The target is a bacterial Rieske domain-containing protein: MSVQFPLTNLLPNRGVAALLPGDVQVAVFRTSDDRVYALSNIDPFSRAAVMSRGIVGDRDGVPVAVSPMHKNAFDLRTGVCVDDPEVSLAVFPVRVDAGMVMVGAP

The starting binder is a nanobody, numbered sequentially along its chain: QVQLVESGGGLAQAGGSLRLSCAASGRTSSSDLMAWFRQPPGKEREFVAAGSWEVDRTYYADSVKGRFTISRDNAKNTVYLQMNSLKPEDTAVYYCAARGPGGTLGGRNGAYWGQGTQVTVSS

All structures and binding outcomes here are computed predictions, and none comes from an experiment.

What does Y59K do in the binder's CDR2? Y59 hydrogen-bonds to target D75 and T78 and rests against target V80 and P85. The variant is predicted to bind worse, so the starting design remains the current lead. The model finds no reliable placement for it, perhaps because a flexible lysine cannot supply both a flat packing surface and a well-positioned hydroxyl.

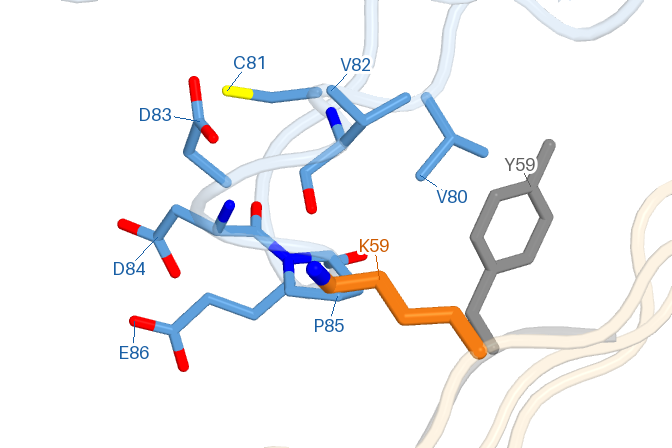
Y59K is laid onto the earlier design's pose near target V80, D83 and P85, with the old side chain gray, the new one orange and target residues blue. In every panel, a dashed line is a polar contact in that particular model; the description keeps to bonds found in a majority of the models.

How does L33K+Y59F fare? Binder L33, in CDR1, lies against target V80, which Y59 also covers alongside its hydrogen bonds. The calculation disfavors the pair, and it is dropped. No dependable pose emerges. Either a charge beside the valine or the loss of the tyrosine hydroxyl could be responsible.

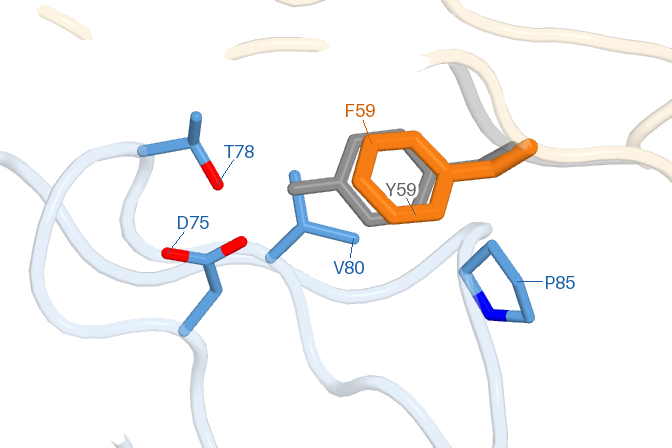
Y59F is shown near target D75, T78, V80 and P85, with the variant laid onto the earlier design's pose.

What happens with G106Q in CDR3? Binder G106 makes no consistent contact with the target. This variant is predicted to bind better and becomes the current lead. The glutamine lies against target V87 and hydrogen-bonds to the backbone of target S88, while binder R57 loses its packing against target R77. A long, neutral polar side chain seems to suit this spot, offering carbon atoms for packing and an amide for bonding.

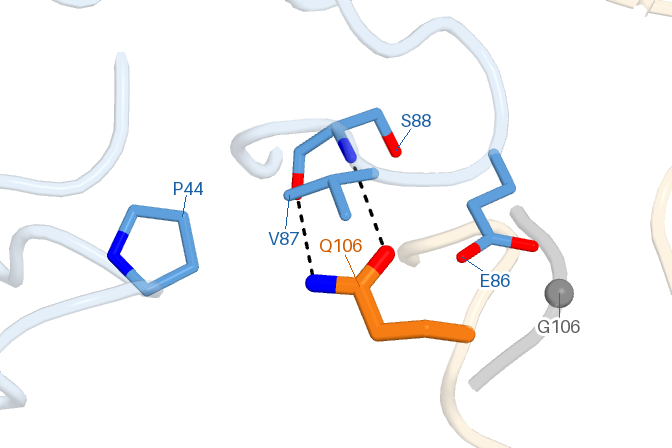
G106Q is shown with target P44, E86, V87 and S88.

What is the effect of P101R, also in CDR3? Binder P101 only grazes target V91. By the model, the variant is about as likely to bind as the current lead, and it is not kept. The arginine just brushes target P106, and binder L105 loses its backbone hydrogen bond to target S88. The position probably tolerates a charge because it lies at the rim of the interface.

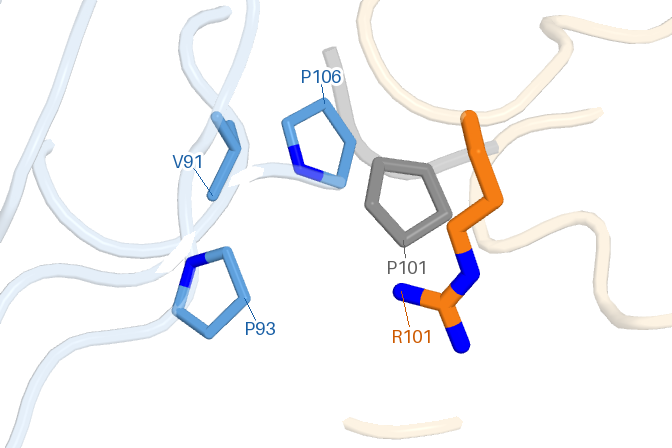
P101R is shown with target V91, P93 and P106.

What comes of S52R+L105W? Binder S52, in CDR2, has a faint contact with target T78, and L105, in CDR3, hydrogen-bonds through its backbone to target S88. The pair is strongly disfavored by the calculation and is discarded. The model cannot settle on a pose. Both substitutions add bulk, so crowding is plausible, though neither can be singled out.

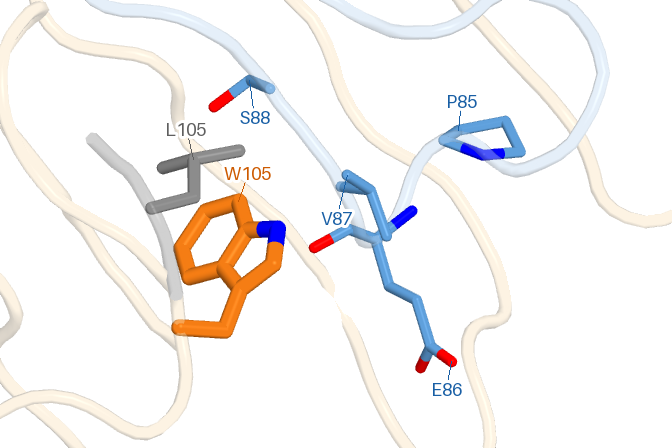
L105W is shown with target P85, E86, V87 and S88.

How does the model treat S31V in CDR1? Binder S31 has no lasting contact with the target. Predicted binding is essentially unchanged, and the serine stays. The valine makes no lasting contact either, which likely explains the indifference. Binder Q106 gains a further hydrogen bond to target S88, without evident benefit.

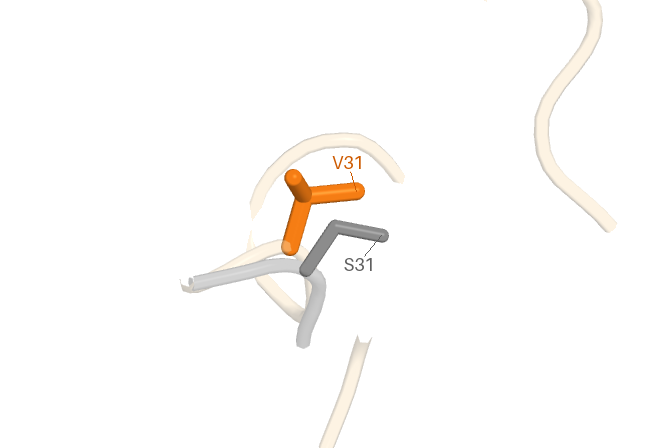
S31V is shown with no target residue close enough to draw.

What does L105M do? Binder L105 meets target S88 through a backbone hydrogen bond. The model rates the variant less likely to bind, so leucine is retained. Methionine keeps that bond, but its neighbors suffer: binder T104 comes away from target A90, and binder Q106 loses its contacts with target V87 and S88. The branched leucine may help hold CDR3 in a shape that lets those residues reach the target.

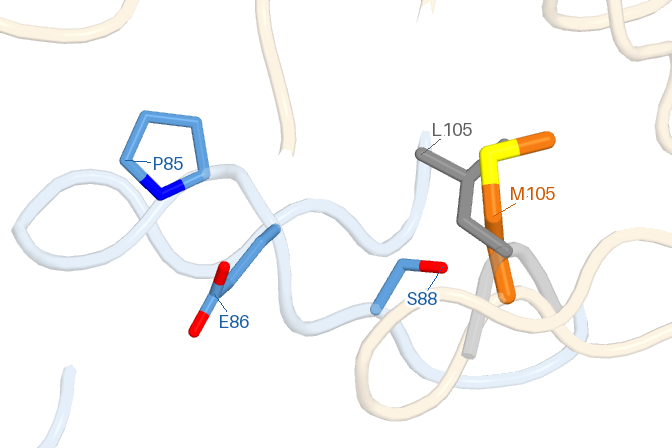
L105M is shown with target P85, E86 and S88.

How does Y59K behave with G106Q in place? Binder Y59 still bonds to target D75 and T78 and covers target V80 and P85. The variant is predicted to bind far worse than the current lead and is rejected. Again there is no reliable pose, which suggests that the added CDR3 contacts cannot make up for the tyrosine, even though lysine is opposite in charge to target D75.

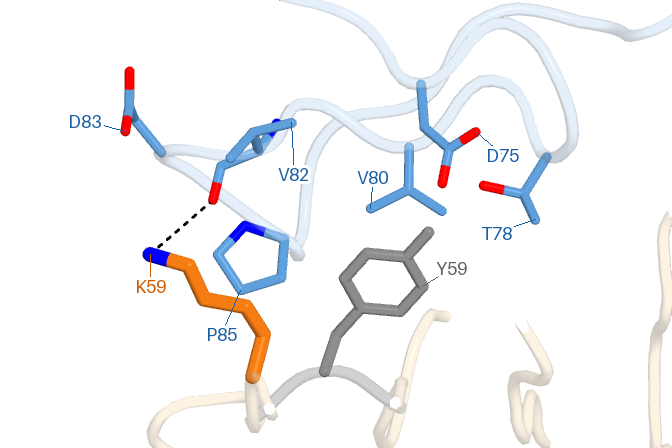
Y59K is shown with target D75, T78, V80, D83 and P85.

And what about Y59S? The binder tyrosine being replaced spans the same polar and nonpolar target residues, from D75 to P85. The calculation heavily disfavors this variant, and Y59 stays. The complex cannot be placed with confidence. Serine has a hydroxyl, but it is probably too short to reach the same partners, and it has no ring for packing.

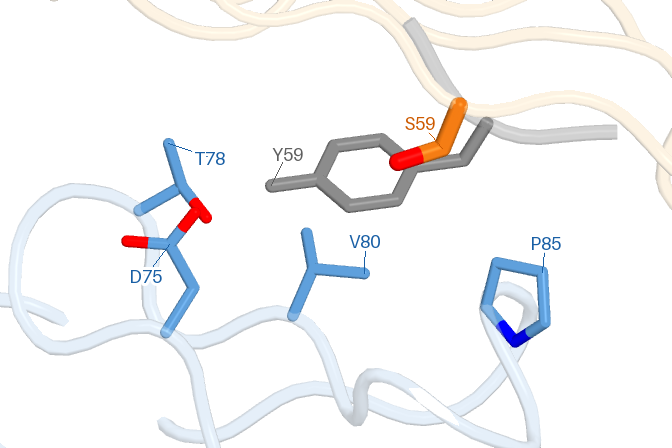
Y59S is shown with target D75, T78, V80 and P85.

What follows from R57W+P101L? Binder R57, in CDR2, touches target V62 and forms a salt bridge with target D75, but also sits near the positive charge of target R77. Binder P101 skims target V91. By the model, the variant is much less likely to bind, and it is set aside. No trustworthy pose results. Tryptophan may be too large here, but its effect cannot be separated from that of removing a proline from CDR3.

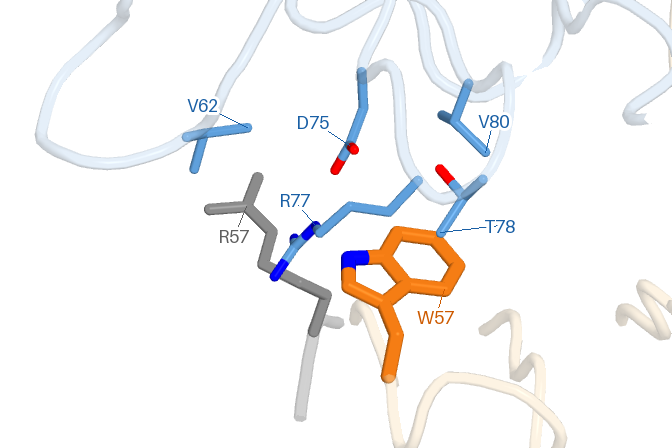
R57W is shown with target V62, D75, R77 and T78.

What does R57V do on its own? Binder R57 has its contact with target V62, its salt bridge to target D75 and a like-charged neighbor in target R77. The variant is predicted to bind far better and becomes the current lead, now carrying R57V+G106Q. Valine makes only light contact with target D75, R77 and T78. Relief of charge repulsion, or of the cost of confining a long charged side chain, may outweigh the lost salt bridge.

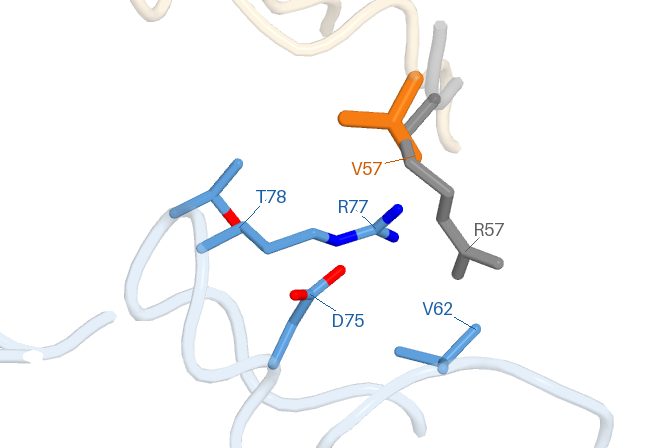
R57V is shown with target V62, D75, R77 and T78.

How does G103S affect the design? Binder G103, in CDR3, lightly touches target L89 and A90. The substitution is disfavored by the calculation and is not carried forward. Serine brushes the same residues plus target V91, so the contacts do not explain the decline. The loop may need a backbone conformation that glycine adopts more easily.

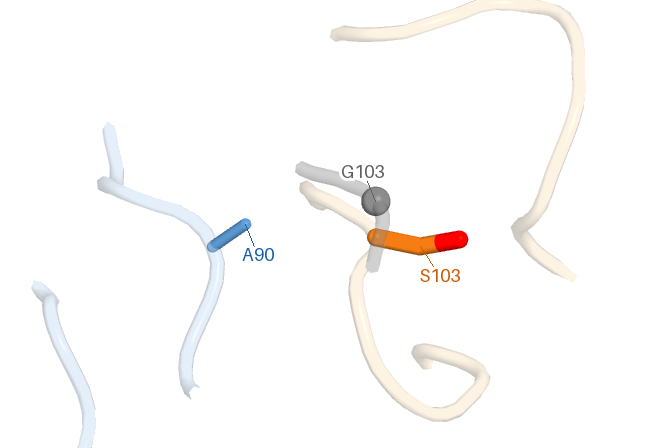
G103S is shown with target A90.

What happens with Q106L? Binder Q106 rests against target V87 and hydrogen-bonds to the backbone of target S88. Predicted binding is far worse, and glutamine stays. Leucine packs against target E86 and V87, but its side chain cannot form the hydrogen bond, and binder L105 also loses its bond to S88. Although binder Y59 gains packing against target T78, nonpolar contact apparently cannot replace this polar attachment.

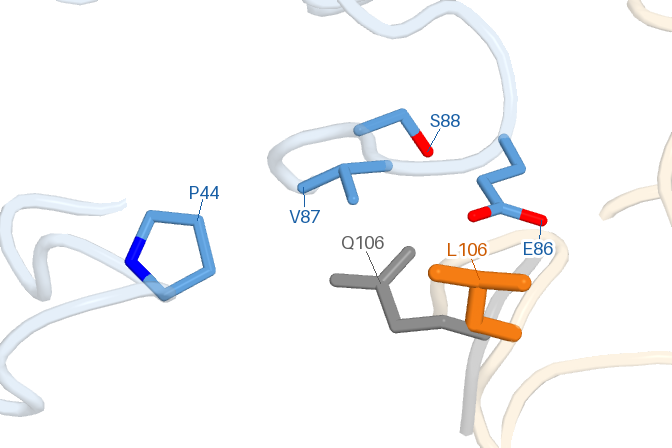
Q106L is shown with target P44, E86, V87 and S88.

Where does S30D+R99K lead? Binder S30, in CDR1, has no regular target contact, whereas R99, in CDR3, hydrogen-bonds to the backbones of target T78 and L89. The model finds the pair less likely to bind, and neither substitution is kept. D30 stays clear of the target, and K99 only grazes target T78, S88 and L89. Lysine probably cannot bridge backbone sites as arginine's broad guanidinium group does, though a contribution from S30D is not excluded.

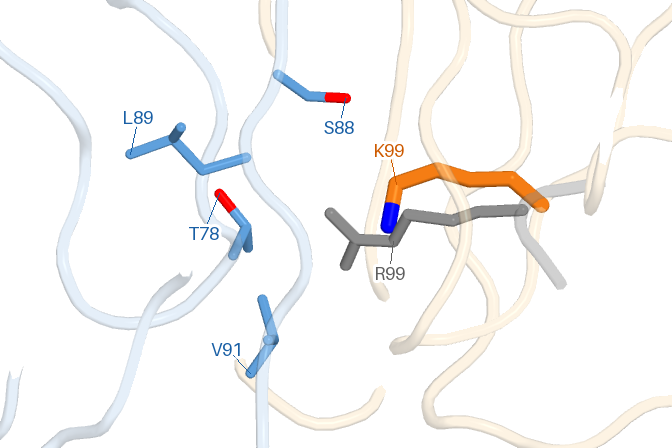
R99K is shown with target T78, S88, L89 and V91.

What is the result of L33F? Binder L33 sits against target V80. The calculation strongly disfavors the variant, leaving the current lead as it is. Phenylalanine still touches V80, but binder V55, Y59 and T104 lose their packing against target R77, P85 and A90, respectively. Such scattered losses suggest that the larger ring props the two surfaces apart.

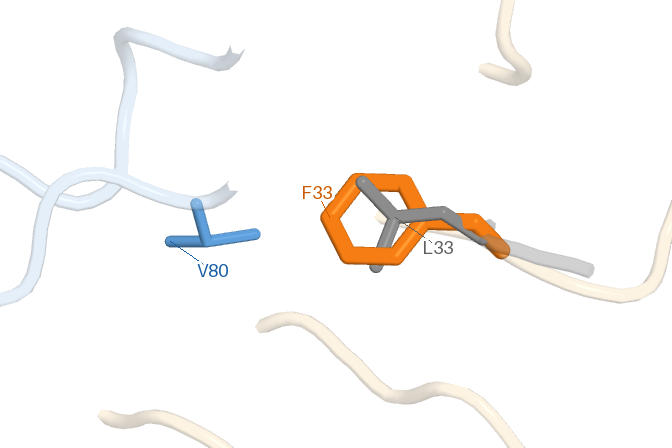
L33F is shown with target V80.

How does S52Y fare? Binder S52 only just reaches target T78. The variant is predicted to bind much worse and is dropped. Tyrosine does pack against T78, so the contacts alone give no reason for the setback. There may be too little room to accommodate a large side chain without strain, which would also fit the variant containing S52R.

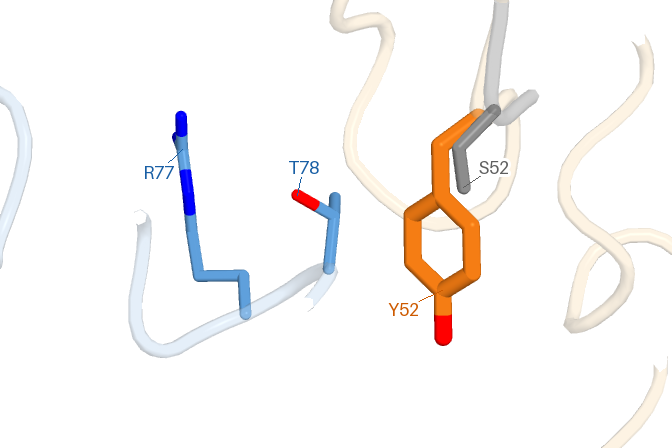
S52Y is shown with target R77 and T78.

What does S29D+G107D bring? Neither binder S29, in CDR1, nor G107, in CDR3, has a steady partner on the target. The pair is favored by the calculation and joins R57V+G106Q in the current lead. Neither aspartate makes a steady contact, and binder L105 loses its backbone bond to target S88, so direct contacts do not account for the gain. Overall charge or loop shape may matter, and neither substitution can be credited alone.

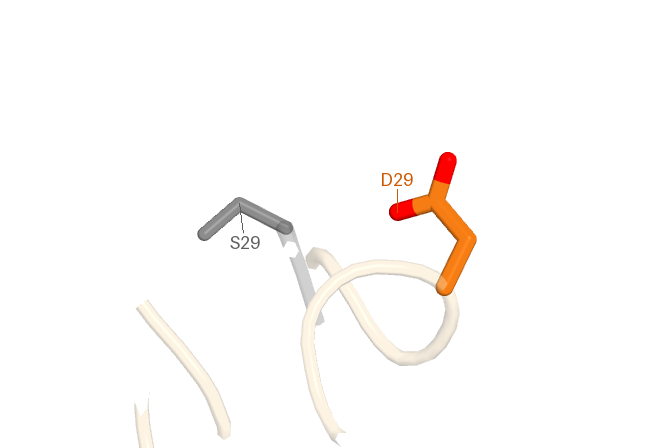
S29D is shown with the old binder laid onto the new pose and no target residue close enough to draw.

What comes of P101W+Q106T? In the current lead, binder P101 lies against target P106, while binder Q106 touches target V87 and bonds to the backbone of target S88. The variant is less likely to bind, by the model, and is not adopted. Tryptophan spreads over target V91, F92 and P93, and V91 also gains packing from binder R99 and a backbone hydrogen bond with binder G102. However, binder T106 merely brushes target E86, and binder T104 leaves target L89. Losing the glutamine's reach may outweigh the new contacts, although the two effects are not separated.

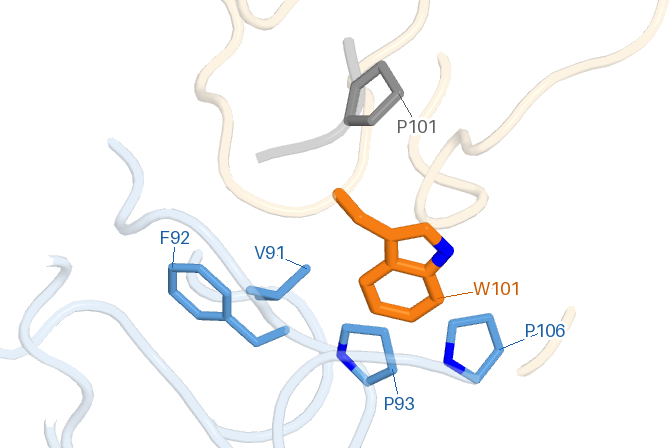
P101W is shown with target V91, F92, P93 and P106.

Which design comes out best overall? It carries S29D+R57V+Q106 from G106Q together with G107D, has a confidently modelled interface and is predicted to bind far better than the start. Its sequence is: QVQLVESGGGLAQAGGSLRLSCAASGRTDSSDLMAWFRQPPGKEREFVAAGSWEVDVTYYADSVKGRFTISRDNAKNTVYLQMNSLKPEDTAVYYCAARGPGGTLQDRNGAYWGQGTQVTVSS

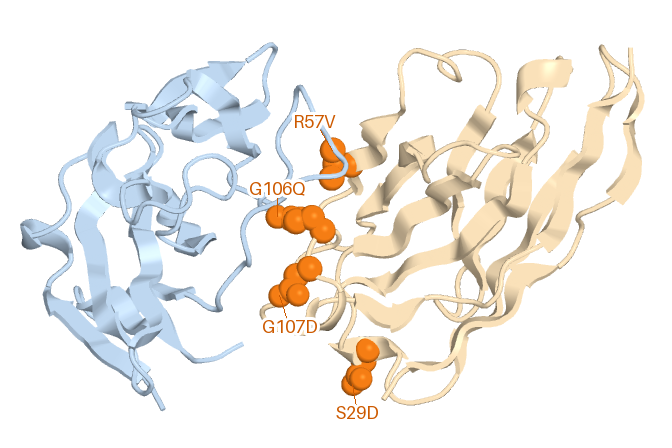
The whole final complex is shown with the target pale blue, the binder pale orange and the side chains that differ from the start as orange spheres.

What does this target want from a binder? The predictions favor well-placed hydrogen bonds and modest packing on a site made mostly of loops. They favor tyrosine at binder position 59 for target D75, T78, V80 and P85, arginine at 99 for the backbones of target T78 and L89, and glutamine at 106 for target V87 and S88. Around these, binder L33 covers target V80, binder V55 and V57 meet target R77, framework F37 and F47 lie against target E86, and binder T104 rests on target L89 and A90.

At binder position 57, compact, neutral valine is preferred to an arginine beside target R77. The calculations also favor keeping binder G103 and L105, and adding aspartates at 29 and 107 as a pair. They argue against large rings at binder positions 33 and 52, against lysine or serine at 59, and against trading the amide at 106 for a purely hydrophobic side chain.